The binder covers a mostly helical surface toward the C-terminal end of odorant binding protein 16 from scarab beetles (Scarabaeidae), along with an adjoining loop. Leucines and alanines lie here among polar and charged side chains, several of them lysines.

The target sequence: MKTIALVVLFAVLVSCQDSEEKRAERVRKYREECVQETKVDPALIDKADAGDFADTRELKCFAKCFYTKAGFFSEKGELLLDVVKTKIPPEHEREKALTIIELCKDLKGSDACETAYAIHKCYFQNAHAAQLHKN

The binder is a nanobody, which starts as: QVQLQESGGGLVQPGGSLRLSCAASGFTFDDISEYWVRQAPEKGLEWVSTIIIKNGKTYYADSVKGRFTVSRDNAKNTLYLQMNSLKPEDAAQYYCAKNVIVSRADTETYRGQGTQVTVSS

Nothing is measured in a lab: the structures are computed, and each effect is judged from the predicted interface. Numbering runs sequentially along each chain, and every mutation is made in the best binder so far, called the working design.

Think of I101R, in CDR3, as a predicted upgrade to binding. The isoleucine only grazes target L107, whereas the arginine lies against it, probably because its longer side chain reaches farther. Elsewhere, binder T109 gains contact with target L132, and binder W47 loses contact with target A130. This mutant becomes the working design.

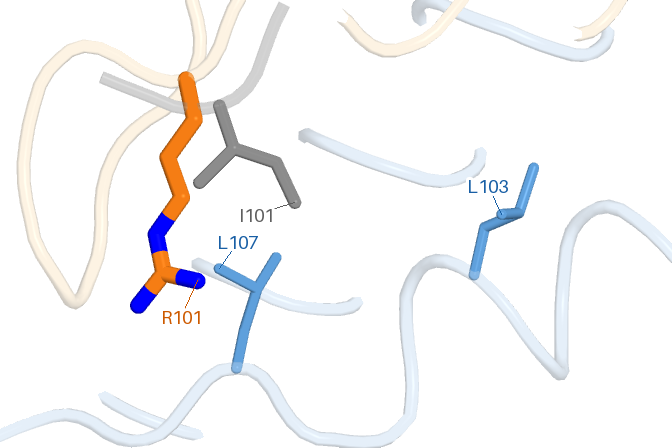
I101R beside target L103 and L107, with the old side chain in gray, the new one in orange and target residues in blue. These views use one predicted model apiece and draw its polar contacts as dashes; the text counts only contacts that most of the models share.

Owing to T107N, also in CDR3, the complex is predicted to weaken sharply. The threonine rests against target L107 and C122, hydrogen bonds through its backbone to target K121 and Q125, and also bonds to Q125 through its side chain. The mutant cannot be placed reliably on the target and is dropped. Asparagine is polar too, but it may fit this spot less well than threonine's compact pairing of methyl and hydroxyl.

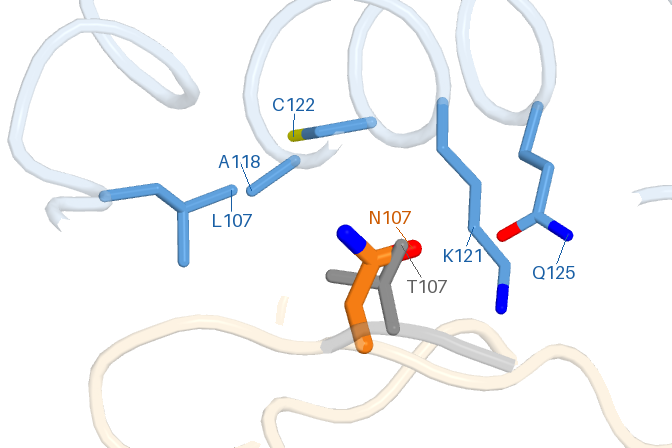
T107N among target L107, A118, K121, C122 and Q125.

With S33K in CDR1 and A105R in CDR3 in place, the binder is expected to fall far short of the working design. Binder S33 hydrogen bonds to target N126, while binder A105 skims target L107, K108, G109 and A118. No dependable pose emerges with the longer, positive side chains. Crowding or repulsion from target lysines could be responsible, though neither mutation can be blamed alone.

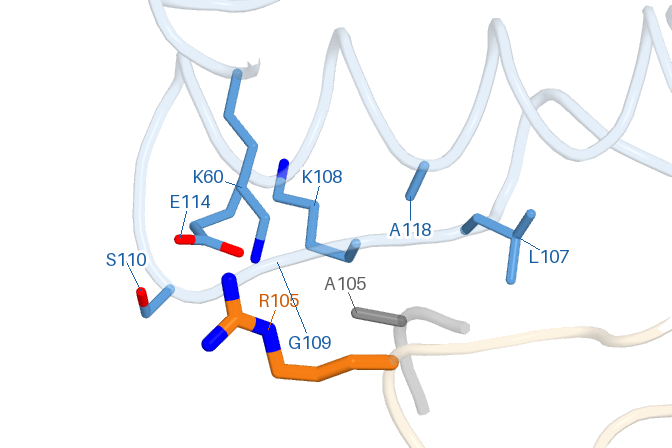
A105R laid onto the working design's pose, near target K60, L107, K108, G109, S110, E114 and A118.

Think of I52F with Y59E, both in CDR2, as neutral for predicted binding. Phenylalanine keeps the isoleucine's contacts with target T99 and L103 and adds target I100. Glutamate gives up the tyrosine's packing on target E95 and its hydrogen bond to target T99, but stays against target K96 and forms a salt bridge with it. Binder T109 also loses target L132. Gains and losses may cancel, and the working design keeps I52 and Y59.

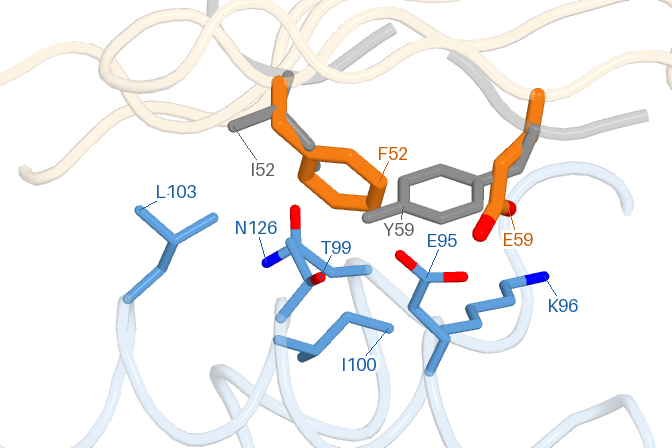
I52F and Y59E with target E95, K96, T99, I100, L103 and N126.

Owing to R104L in CDR3, the modelled complex weakens greatly. The arginine only brushes target L107 and K108, yet the leucine mutant has no trustworthy placement. Such light contacts do not explain the loss, and R104 stays.

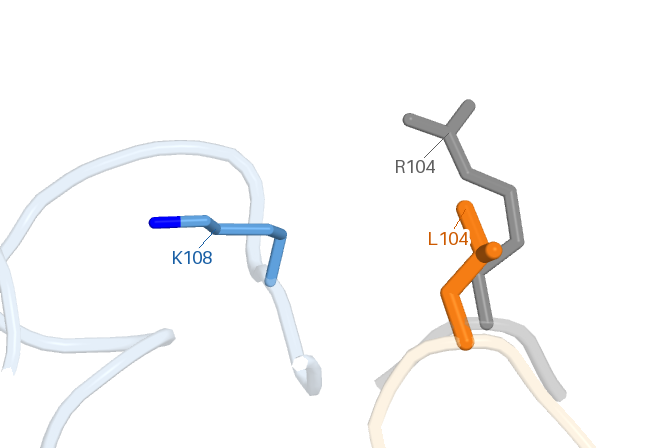
R104L next to target K108.

With N99Q in place in CDR3, the binder is predicted to underperform the working design by a wide margin. The asparagine nestles against target Q125 and N126, hydrogen bonding to the backbone of Q125 and to N126. Glutamine offers the same amide one carbon farther out, but the binding arrangement becomes uncertain. These bonds seem to depend on exact reach.

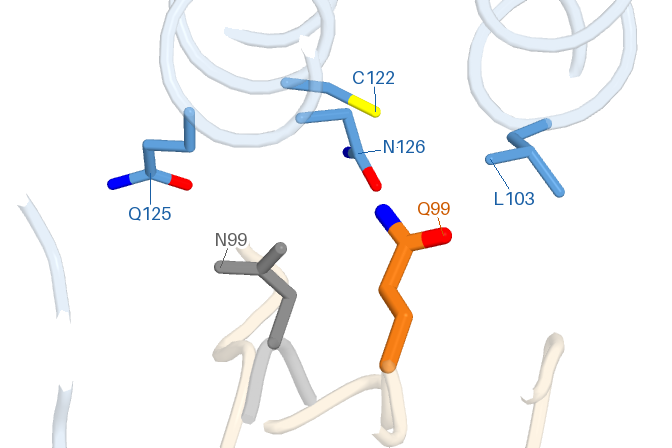
N99Q with target L103, C122, Q125 and N126.

Think of the CDR3 pair A105L and T109N as a large downgrade to computed binding. Binder A105 sits lightly against the target loop from L107 to G109 and against target A118, while binder T109 leans on target L132. The mutant yields no reliable complex. Leucine may be too bulky, or asparagine a poor partner for a hydrophobic side chain, but the pair does not separate these possibilities.

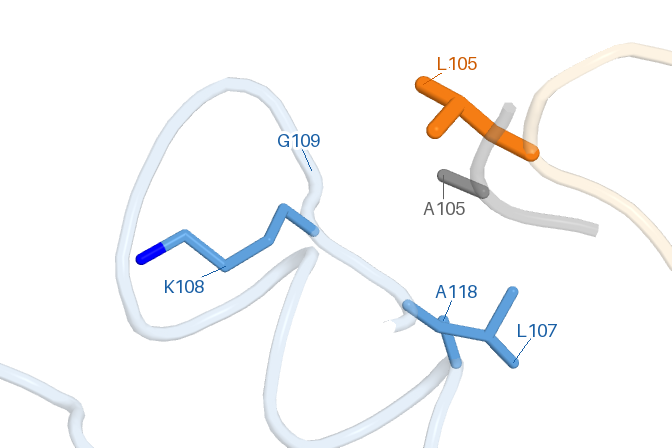
A105L beside target L107, K108, G109 and A118.

Owing to Y59N in CDR2, the complex is expected to be much weaker. The tyrosine lies along target E95 and K96 and hydrogen bonds to target T99, and with asparagine no pose is convincing. Glutamate is tolerated here alongside I52F, so a ring is not always required. Asparagine may simply offer neither tyrosine's reach nor glutamate's attraction to the lysine.

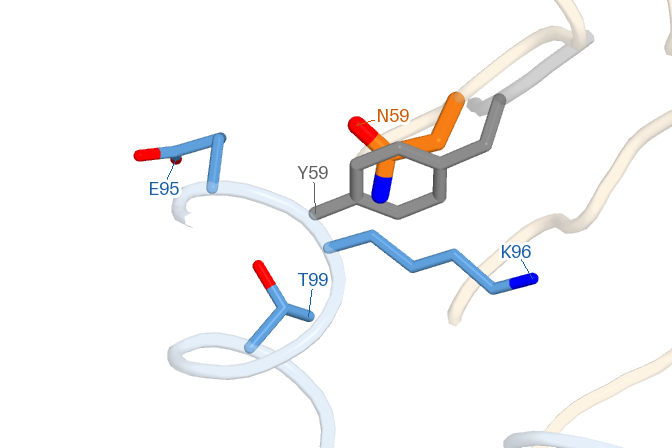
Y59N with target E95, K96 and T99.

With Y35E in place in CDR1, the binder is predicted to trail far behind the working design. The tyrosine covers target A129, whereas the glutamate mutant cannot be positioned with confidence. A likely reason is that a carboxylate is costly to bury against an alanine, which offers it no polar side chain to pair with.

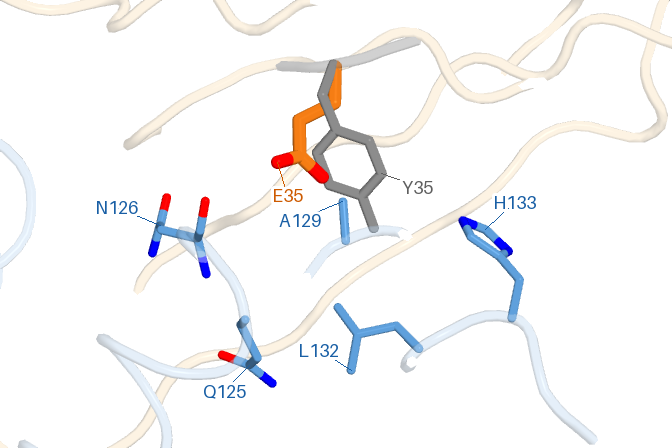
Y35E laid onto the working design's pose, near target Q125, N126, A129, L132 and H133.

Think of I32T, in CDR1, as a downgrade to predicted binding. Isoleucine presses against target L103, while the smaller, more polar threonine makes only glancing contact with target L103 and N126. Binder N99 also stops packing against target N126. The hydrophobic contact may therefore help seat the polar ones nearby, and I32 is retained.

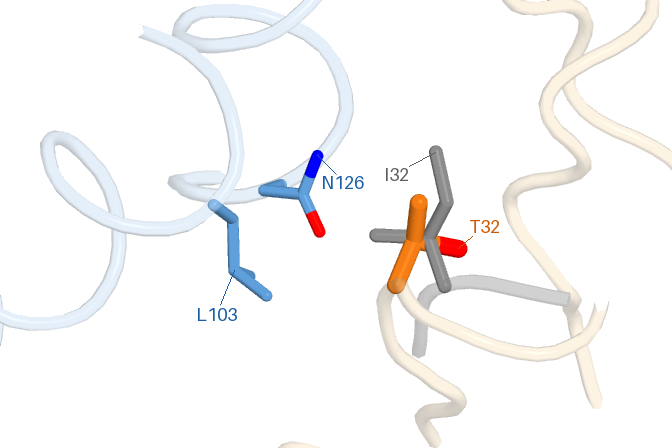
I32T beside target L103 and N126.

Owing to I32S in CDR1 together with N99Y in CDR3, the computed complex weakens severely. The pair replaces both the isoleucine on target L103 and the amide that bonds to target Q125 and N126, and no credible pose results. Serine is plausibly too small and tyrosine too large, which agrees with the earlier single mutants at both positions, though each one's share is unknown.

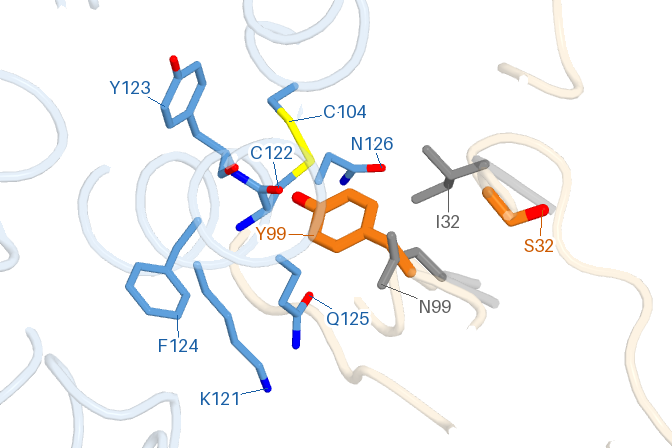
N99Y and I32S laid onto the working design's pose, with target C104 and K121 through N126.

With S33L in CDR1 and T107R in CDR3 in place, the modelled binder underperforms the working design. Leucine trades the serine's hydrogen bond to target N126 for packing on target L103. Arginine lies against target L103 and L107 and bonds to the L103 backbone, but the threonine's links to target K121, C122 and Q125 are gone.

The binder also shifts. Its W47, T50 and I52 now meet target E95, T99 and E102, respectively. Meanwhile binder Y35 leaves target A129, binder I52 leaves target L103, and the salt bridge from binder K57 to target E95 breaks. The new contacts apparently do not repay these losses, and neither mutation is kept.

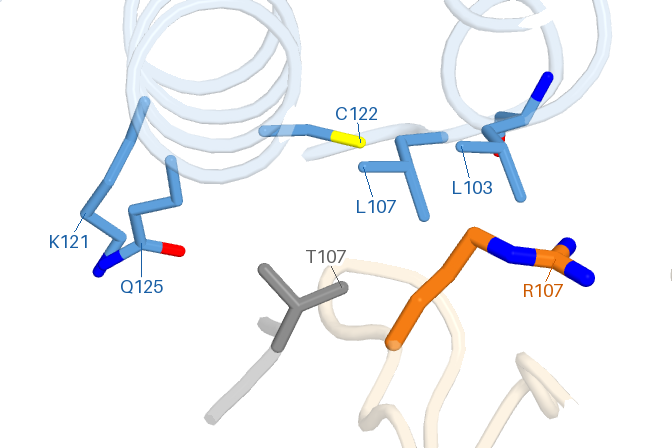
T107R with target L103, L107, K121, C122 and Q125.

Think of T107Q as a major downgrade to predicted binding. In place of the threonine's close fit against target L107, K121, C122 and Q125, there is no well-defined arrangement. Asparagine, glutamine and arginine are all longer than threonine and lack its branch next to the backbone, which suggests that shape matters at this CDR3 position.

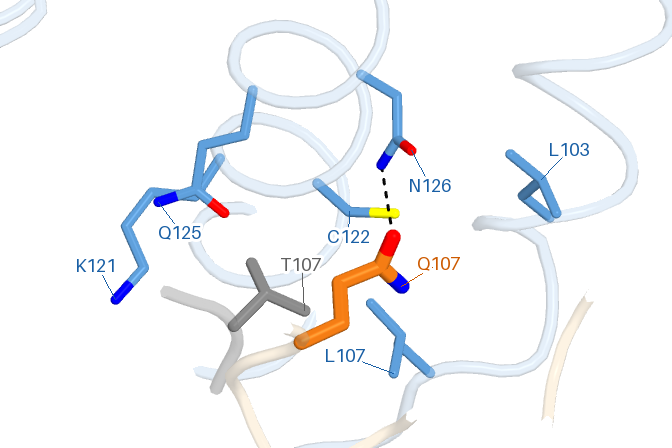
T107Q among target L103, L107, K121, C122, Q125 and N126.

Owing to N55G in CDR2 and E108K in CDR3, the complex is predicted to strengthen greatly. Binder N55 just reaches target T99, and the glycine has no consistent contact. Binder E108 grazes target K121 and Q125, and the lysine grazes only Q125. Direct contacts do not account for the gain. Glycine might ease a turn, or the charge reversal might alter how CDR3 sits, but neither mutation is tested alone. Both enter the working design.

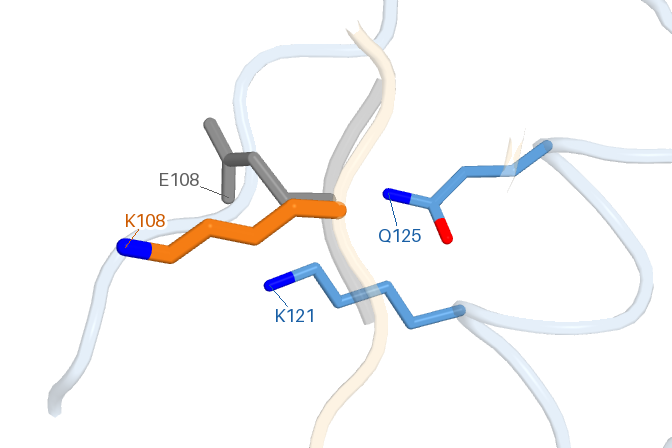
E108K near target K121 and Q125.

With I32Y in CDR1 and R104G in CDR3 in place, the binder is expected to bind far less well than the updated working design. There, binder I32 rests on target L103, and binder R104 makes a backbone-to-backbone hydrogen bond with target K108. The mutant's placement is unresolved, and it is set aside. Tyrosine may crowd the leucine, and glycine, though able to make the same backbone bond, may loosen the loop.

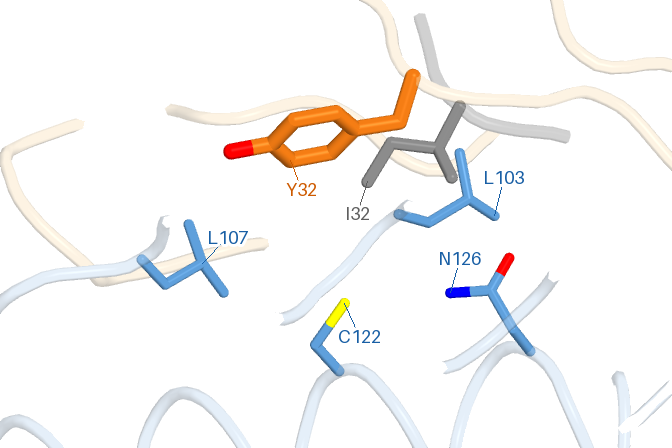
I32Y with target L103, L107, C122 and N126.

The best design overall carries N55G, I101R and E108K. Its predicted binding is far better than that of the start, and its modelled interface is moderately confident.

Its sequence: QVQLQESGGGLVQPGGSLRLSCAASGFTFDDISEYWVRQAPEKGLEWVSTIIIKGGKTYYADSVKGRFTVSRDNAKNTLYLQMNSLKPEDAAQYYCAKNVRVSRADTKTYRGQGTQVTVSS

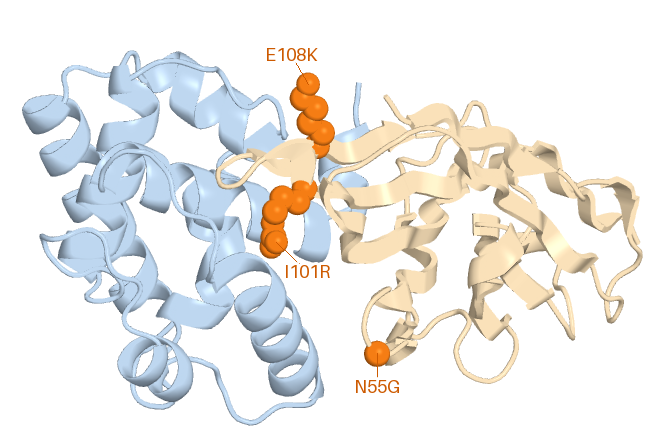
The whole final complex, with the target in pale blue, the binder in pale orange and side chains that differ from the start as orange spheres.

Against this target, the predictions favor short, precisely placed polar side chains facing the helix from target K121 to N126. Binder N99 and T107 are the clearest cases, joined by binder S33 bonding to target N126 and binder D106 forming a salt bridge with target K121. The nonpolar spots appear to want fitted packing: binder I32 and I52 on target L103, the long binder R101 on target L107, binder T109 on target L132, and the aromatic binder Y35 on target A129 and nearby H133. Framework residues V37, L45 and R111 of the binder help cover that last patch. Around target E95, K96 and T99, binder K57 supplies a positive charge and binder Y59 supplies packing and hydrogen bonds, though glutamate at 59 paired with phenylalanine at 52 does about as well.

The predictions also favor keeping binder R104 and carrying binder G55 and K108 together, for reasons the side-chain contacts leave unclear. They disfavor longer side chains at binder positions 99 and 107, a smaller polar one at 32, glutamate at 35 and asparagine at 59. Added bulk at binder 33 or 105 is also suspect, although it is tried only in pairs.